# A nanobody against the sporulation initiation inhibitor Soj

A methionine, with its flexible, sulfur-containing side chain, lay among the hydrophobic residues of a largely helical site on the sporulation initiation inhibitor protein Soj from Selenomonadaceae. The binder was a nanobody. All structures and binding effects described here were computed, and none was measured in a laboratory.

Target sequence: MSTKIYAIANQKGGVGKTTTCHCLAAGLHAQGKKVLLIDLDPQSNLSVLCDAVTDAVNKDAVTMLELLSDKATFPDVIQPMEDYDIAPASMYLASIDSVLTDPIGRPFKLAEKITEANLRKKYDYIFIDCPPALGTLTSLAIVAADSVIIPAQADILSLQGVSQLYSTIQSARGHANKSLRIAGIVLTRFNARTKISREIHEMFLTAAKQMNTAVFKTQIREGTAIKETQASGENIFKAASNSNVAQDYKALTKEIFFPKEA

Starting nanobody: DVQLVESGGGLVQPGGSLRLSCAASGDISSFNAMGWYRQAPGKQRELVATILSNGFAFYADSVKGRFTISRDNAKNTVYLQMNSLRPEDTAVYYCNALPQSYSGDTSRYWGQGTLVTVSS

Backbone model:
Amino acid sequence: MSTKIYAIANQKGGVGKTTTCHCLAAGLHAQGKKVLLIDLDPQSNLSVLCDAVTDAVNKDAVTMLELLSDKATFPDVIQPMEDYDIAPASMYLASIDSVLTDPIGRPFKLAEKITEANLRKKYDYIFIDCPPALGTLTSLAIVAADSVIIPAQADILSLQGVSQLYSTIQSARGHANKSLRIAGIVLTRFNARTKISREIHEMFLTAAKQMNTAVFKTQIREGTAIKETQASGENIFKAASNSNVAQDYKALTKEIFFPKEA
Amino acid sequence: DVQLVESGGGLVQPGGSLRLSCAASGDISSFNAMGWYRQAPGKQRELVATILSNGFAFYADSVKGRFTISRDNAKNTVYLQMNSLRPEDTAVYYCNALPQSYSGDTSRYWGQGTLVTVSS
């Protein structure tokens, strides 16, 4: 089966991980693809953006916490939405180390649950939204994934964060997921007007090549469309269809998933 | 105000080695990136190697496997070890540093350059 699992990861917050996850899923849905979103971030921003029922809204909600605790299965957790399906997060995912007590089996739990539910026969794409950290939740995601997409801003601290994530990815490849790849780095909130931003972009290109990956040609521009998406509860292609950011995510979807047609 | 002074350039035969040093007047631990660029006659300045403050280093394809960048924060110095030198490595080599803050007109600090000539 050809289901592709992508982890959307960066240790730095505010780089557009959740937005990238949401917008790529909506872009694939517009191409007739069946997409599952998995929210592993205790802050639950993706779950809220999708209007999923979380334990902040309903104390009896079944979330990724119950799944990883062996108290539920993926059919219990998955909520169907207009543009995709979602497995929502819980704020209590922050305590995942207390839940997963087997240190040898711990990193494989999500991959096992995906296999048990046969999800690779039910979806074309699965996206896992990681927290802005390099801990257990991110390890669960990258062990389960086929590839990692790295949203990053074009600044040197962001490049340093990418290099730290790269080290974690290489460790996972060596110990748990030999086929794991880096699909690419997407520069978000990009503004090409400054000399320093262009110079840092060149550094990203060089560093990505050494990491056996690339910087995607499509860059996500700065804009207000993300706030409009959050306010309306609709995907960016409905809430802000003519915005630069919507056009950028449409192009990014084509570049990543339909490269022969791009 | 940080000043960068390169040294270690010179004339070397093909296949030889040189070690460039870049001494900084300020604390190099305050820079997020330091590196080396080079400019051959009639060509644009190009990236050779960069090292981030966490020790991650990356290299242009043309020098990968032959050149090694390192930094010594205690000595406020960045090094470029150049092995297996080729005539096409002939250039003026510039040290640079990218500060942690970009406020004002500060994008990078540059040294004055050191000439490396690789010739038989």

Numbering is sequential along each chain, with no antibody scheme, so any residue above 120 is the target's. Every change was in the binder.

That methionine, M203, initially met the binder's F58 and R108. In CDR2, L52 lay against L159 and Q160, while S53 and N54 hydrogen-bonded to Q160 and S163. CDR1 and CDR3 shared I156, and salt bridges joined D61 to K209 and R108 to E199.

## F to I at position 58

Changing F to I at position 58 was predicted to diminish binding. The CDR2 phenylalanine had spanned L159, M203, T206 and A207, whereas isoleucine reached only T206 and A207. The shorter, branched side chain probably could not cover the patch as a flat ring did. The starting design was retained.

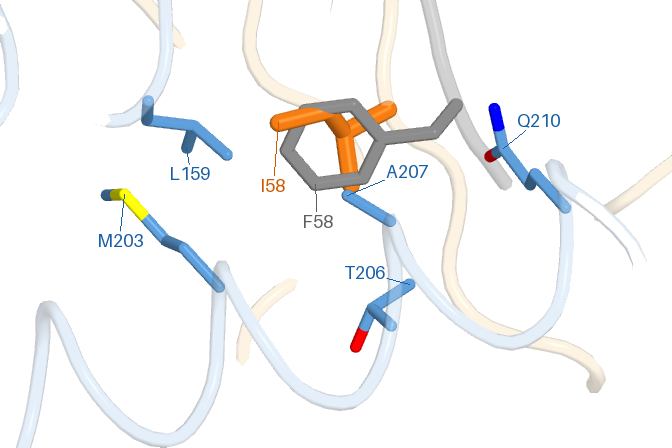
F to I at position 58 near the target's L159, M203, T206 and A207, with the old side chain gray, the new one orange and target residues blue. Here and below, any dashes link polar atoms that lie close in one sampled model; the description keeps to bonds found in a majority of the models.

## A to E at position 57, T to I at position 106

The mutant with A to E at position 57 and T to I at position 106 ranked worse than the start and was dropped. Position 57, in CDR2, hydrogen-bonded to Q210 through its backbone with either side chain. In CDR3, I106 only grazed I196, where threonine had made no steady contact. Elsewhere, N54 lost its packing on Q160 and L98 left I196, but neither change could be blamed alone.

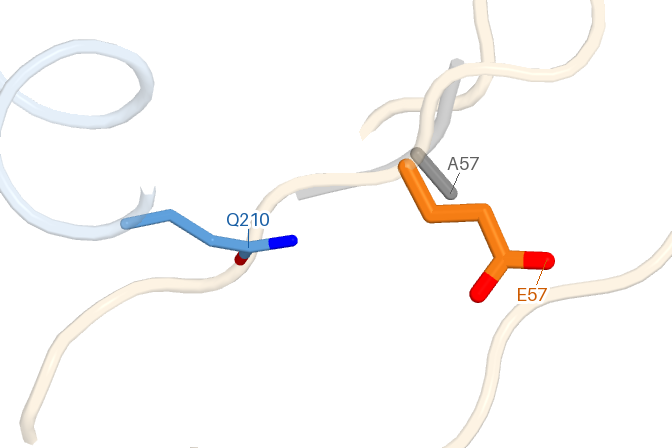
A to E at position 57, beside the target's Q210.

## A to I at position 33, S to A at position 107

Together, A to I at position 33 and S to A at position 107 were expected to hurt, so the start remained in place. Position 33, in CDR1, touched I156 before and after, while position 107, in CDR3, had no steady partner in either form. Y102 gained I156, but L52 and N54 stopped packing on Q160 and L47 left T206. The bulkier isoleucine may have nudged the neighboring CDR2 loop.

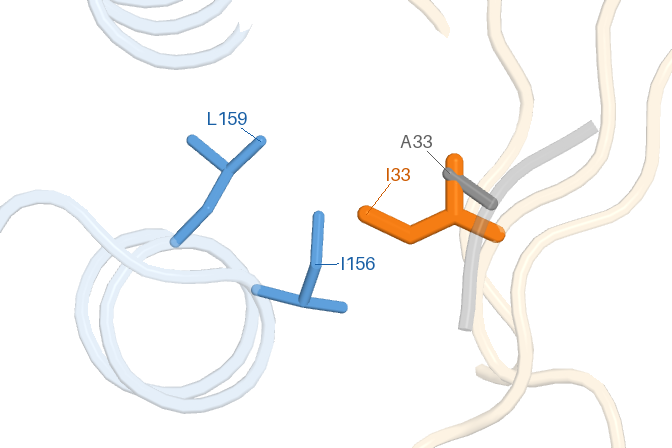
A to I at position 33, with the target's I156 and L159.

## N to T at position 32, T to I at position 106

Pairing N to T at position 32 with T to I at position 106 was predicted to boost binding. In CDR1, threonine kept asparagine's contact with I156 and added Q160, plausibly because its methyl group and hydroxyl suited this mixed surface. I106 had no steady contact. L98 moved from I196 to M203, and Y102 gained packing and a backbone hydrogen bond with I156, although A57 lost its bond to Q210. Both changes were carried forward as the best design so far.

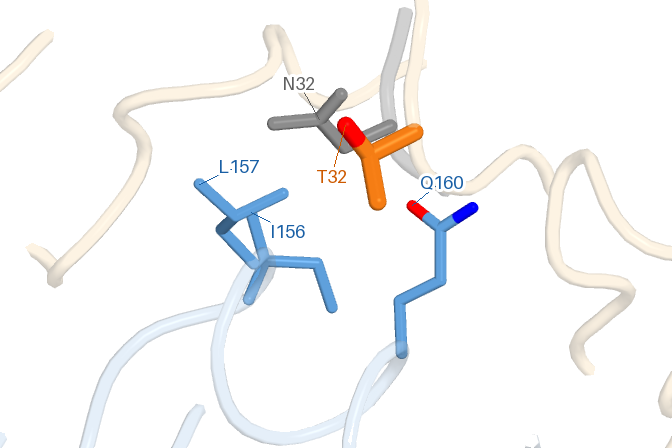
N to T at position 32, near the target's I156, L157 and Q160.

## Y to L at position 59, Y to L at position 102

Y to L at position 59, combined with Y to L at position 102, ranked worse and was not kept. Y59, in CDR2, had only brushed T206 and Q210, and leucine still brushed T206. The shift in CDR3 was greater: Y102 had packed against I156 and I200 and formed a backbone hydrogen bond with I156, while L102 held no steady contact. That loss was the likelier cause, though it was not tested separately.

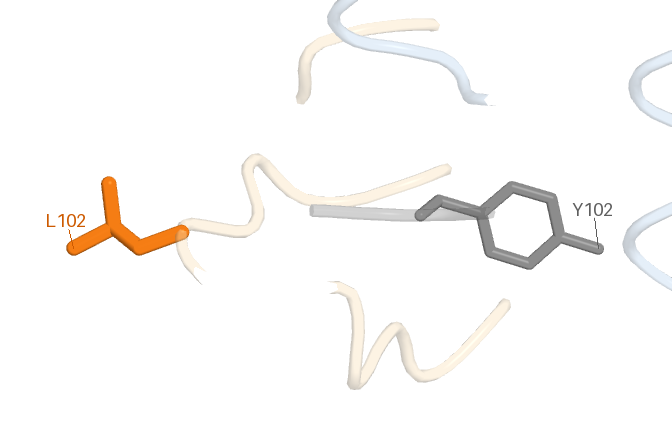
Y to L at position 102, with the old binder laid onto the new pose and no target residue close enough to draw.

## P to R at position 99

A single change, P to R at position 99, was expected to help, and this mutant became the best design so far. The CDR3 proline had scarcely reached I156, and arginine had no steady partner, so direct contacts did not explain the gain. Removing proline's backbone constraint may have let the loop settle differently. Elsewhere, T32 exchanged Q160 for L157, L47 gained M203 and N54 regained Q160, while A33 left I156 and T50 stopped packing on M203.

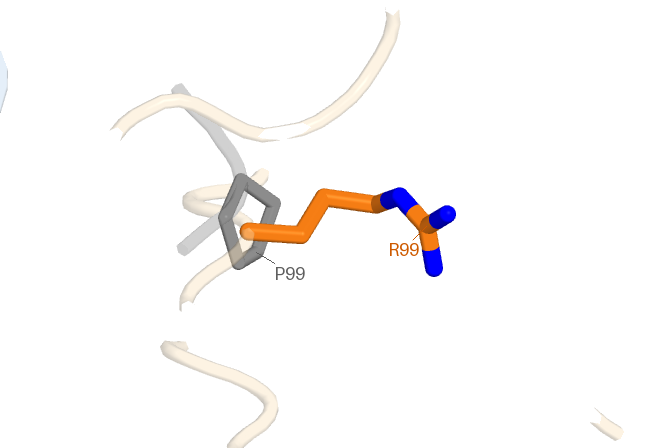
P to R at position 99, with no target residue close enough to draw.

## T to F at position 32, A to H at position 57

With T to F at position 32 and A to H at position 57, the mutant ranked far worse and was discarded. T32 had rested against I156 and L157, and A57 had again been bonding to Q210 through its backbone. Either new ring might have crowded the interface, but the mutant could not be placed reliably enough to tell.

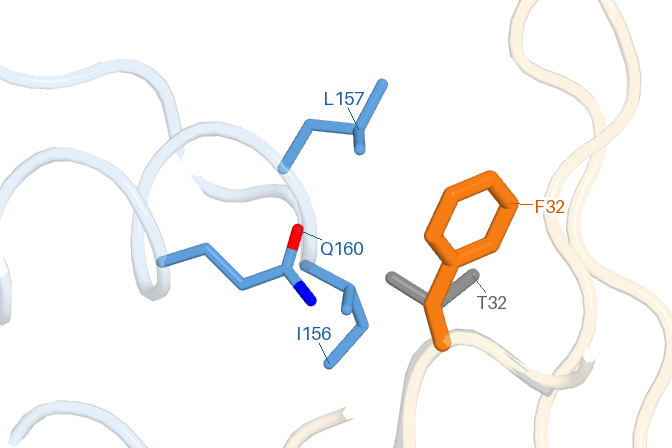
T to F at position 32, with the target's I156, L157 and Q160.

## L to A at position 52

Trimming L to A at position 52 was predicted to diminish binding sharply. Leucine had packed on L159 and Q160, whereas the mutant adopted a different pose, with alanine against the target's I104. A lone methyl group was probably too small to hold CDR2 at the original site. Leucine was retained.

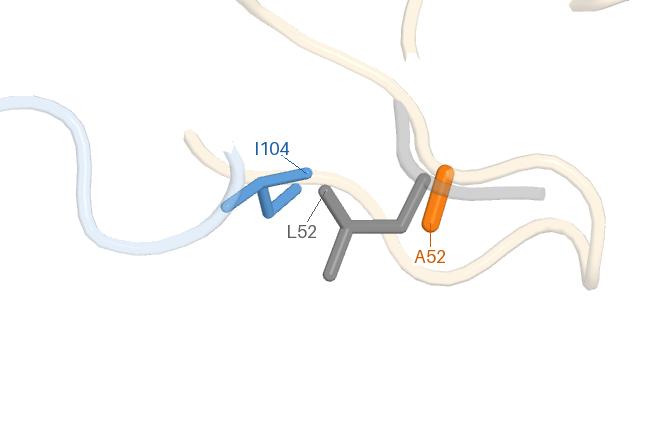
L to A at position 52 near the target's I104, with the old binder laid onto the new pose.

## F to R at position 58, Q to F at position 100

A large drop in predicted binding followed F to R at position 58 with Q to F at position 100, and neither was kept. F58 had covered L159, M203, T206, A207 and Q210. In CDR3, Q100 had by now come to lie against D155 and L157, hydrogen-bonding to the backbone of I156 and L157. No dependable pose emerged. Putting a charge on a largely hydrophobic patch and removing a hydrogen-bonding amide were both plausible causes.

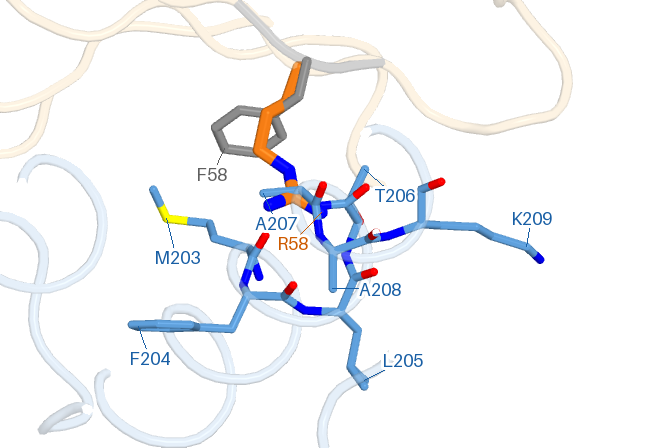
F to R at position 58 near the target's M203, T206 and A207, with the mutant laid onto the earlier design's pose.

## Q to T at position 100

On its own, Q to T at position 100 was expected to hurt greatly. Threonine still touched L157 but lost D155 and the hydrogen bonds to the backbone of I156 and L157. The binder's I106 also left I156, though A33 regained it. Threonine, although polar, apparently lacked the reach of glutamine's amide, and Q100 stayed.

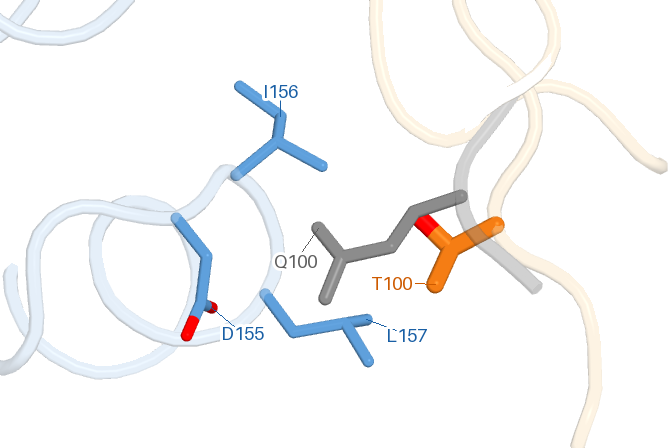
Q to T at position 100, with the target's D155, I156 and L157.

## T to L at position 32, T to W at position 50

The combination of T to L at position 32 and T to W at position 50 ranked far worse and was set aside. T32 had fitted against I156 and L157, while T50, in CDR2, had lightly touched M203. Both replacements added bulk, which may not have fitted, but the modelled pose was too uncertain to show a cause.

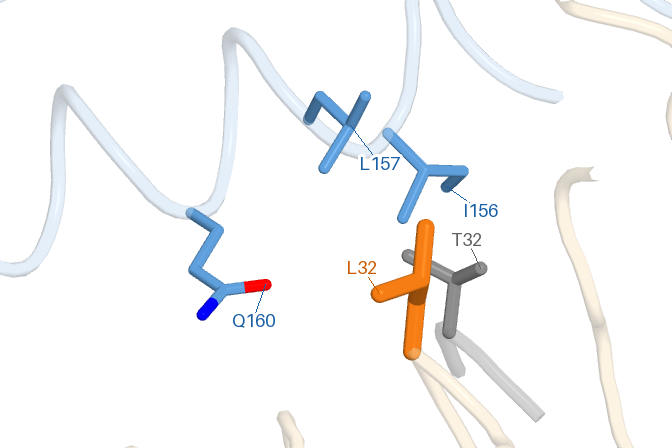
T to L at position 32, near the target's I156, L157 and Q160.

## L to R at position 52

Predicted binding fell steeply with L to R at position 52, and leucine again stayed. As with alanine, the pose changed, and the new residue met the target's I104 instead of L159 and Q160. Since both a small side chain and a long, charged one had this effect, the position appeared to need a hydrophobic group of about leucine's size.

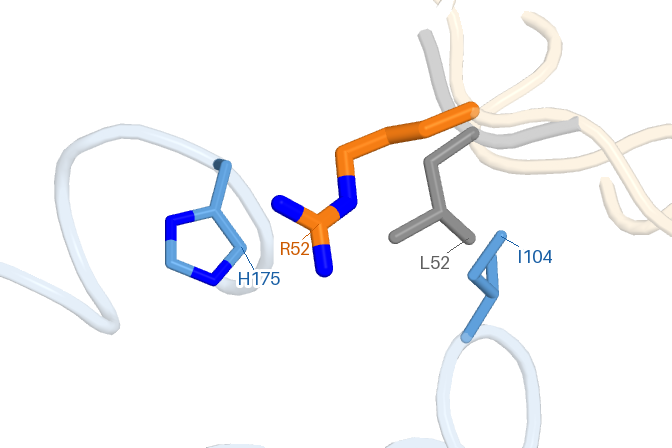
L to R at position 52 near the target's I104 and H175, with the old binder laid onto the new pose.

## A to E at position 57, L to M at position 98

A to E at position 57 together with L to M at position 98 ranked better, making this mutant the best design so far. E57 kept the backbone bond to Q210, and M98, in CDR3, packed on I156 and M203 as leucine had, so the contacts offered no explanation. Flexible methionine may have fitted more snugly, but neither change was isolated. E57 had also appeared in a mutant that ranked worse, so its own contribution remained unclear.

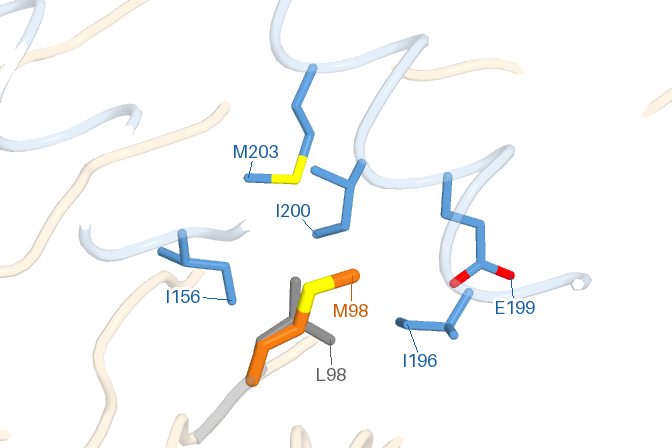
L to M at position 98, among the target's I156, I196, I200 and M203.

## S to E at position 101, Y to A at position 102

Changing S to E at position 101 and Y to A at position 102 was expected to hurt, and the mutant was dropped. Neither CDR3 position held a steady contact before or after, as Y102 had by then lost its earlier ones. I106 left I156, Q100 gained packing there, and T32 exchanged L157 for Q160. Any effect was probably indirect, through the shape of the loop.

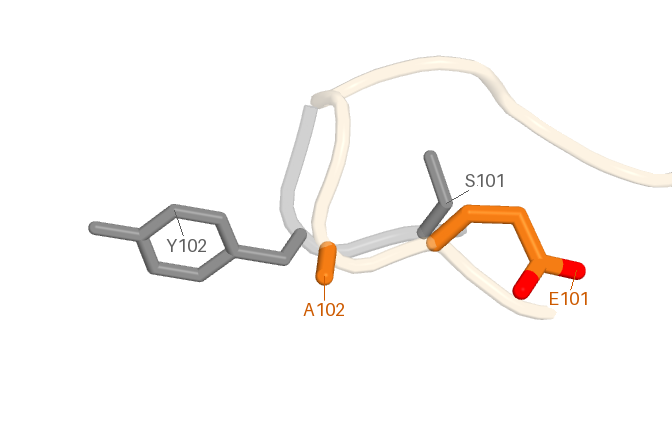
S to E at position 101 and Y to A at position 102, with no target residue close enough to draw.

## The final design and what the target favored

The best design overall carried N to T at position 32, A to E at position 57, L to M at position 98, P to R at position 99 and T to I at position 106. It ranked far better than the start, with a confidently predicted interface.

Final nanobody: DVQLVESGGGLVQPGGSLRLSCAASGDISSFTAMGWYRQAPGKQRELVATILSNGFEFYADSVKGRFTISRDNAKNTVYLQMNSLRPEDTAVYYCNAMRQSYSGDISRYWGQGTLVTVSS

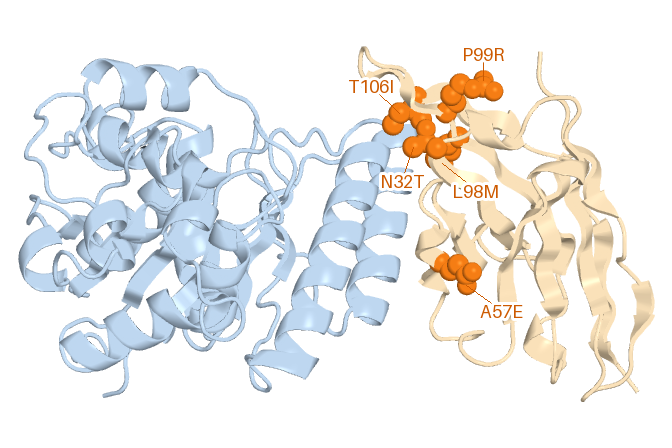
The whole final complex, with the target pale blue, the binder pale orange and the side chains that differ from the start as orange spheres.

The predictions favored a hydrophobic center, with leucine at position 52 against L159 and Q160 and an aromatic ring at position 58 across L159, M203, T206 and A207. M98 bridged I156 and M203, and I106 came to cover I156, I196 and I200.

Around that center, they favored glutamine at position 100, hydrogen-bonding to D155 and the backbone of I156 and L157, and a compact threonine at position 32. S53 and N54 bonded to Q160 and S163, the backbone at positions 57 and 59 held Q210, and D61 and R108 paired with K209 and E199, although the side chains at 53, 54, 61 and 108 were never varied.

The clearest things to avoid were shrinking or charging position 52, removing the ring at 58, shortening 100 and restoring proline at 99. Extra bulk at positions 32, 33 and 50 and the loss of Y102 also fared poorly in the predictions, but only alongside other changes.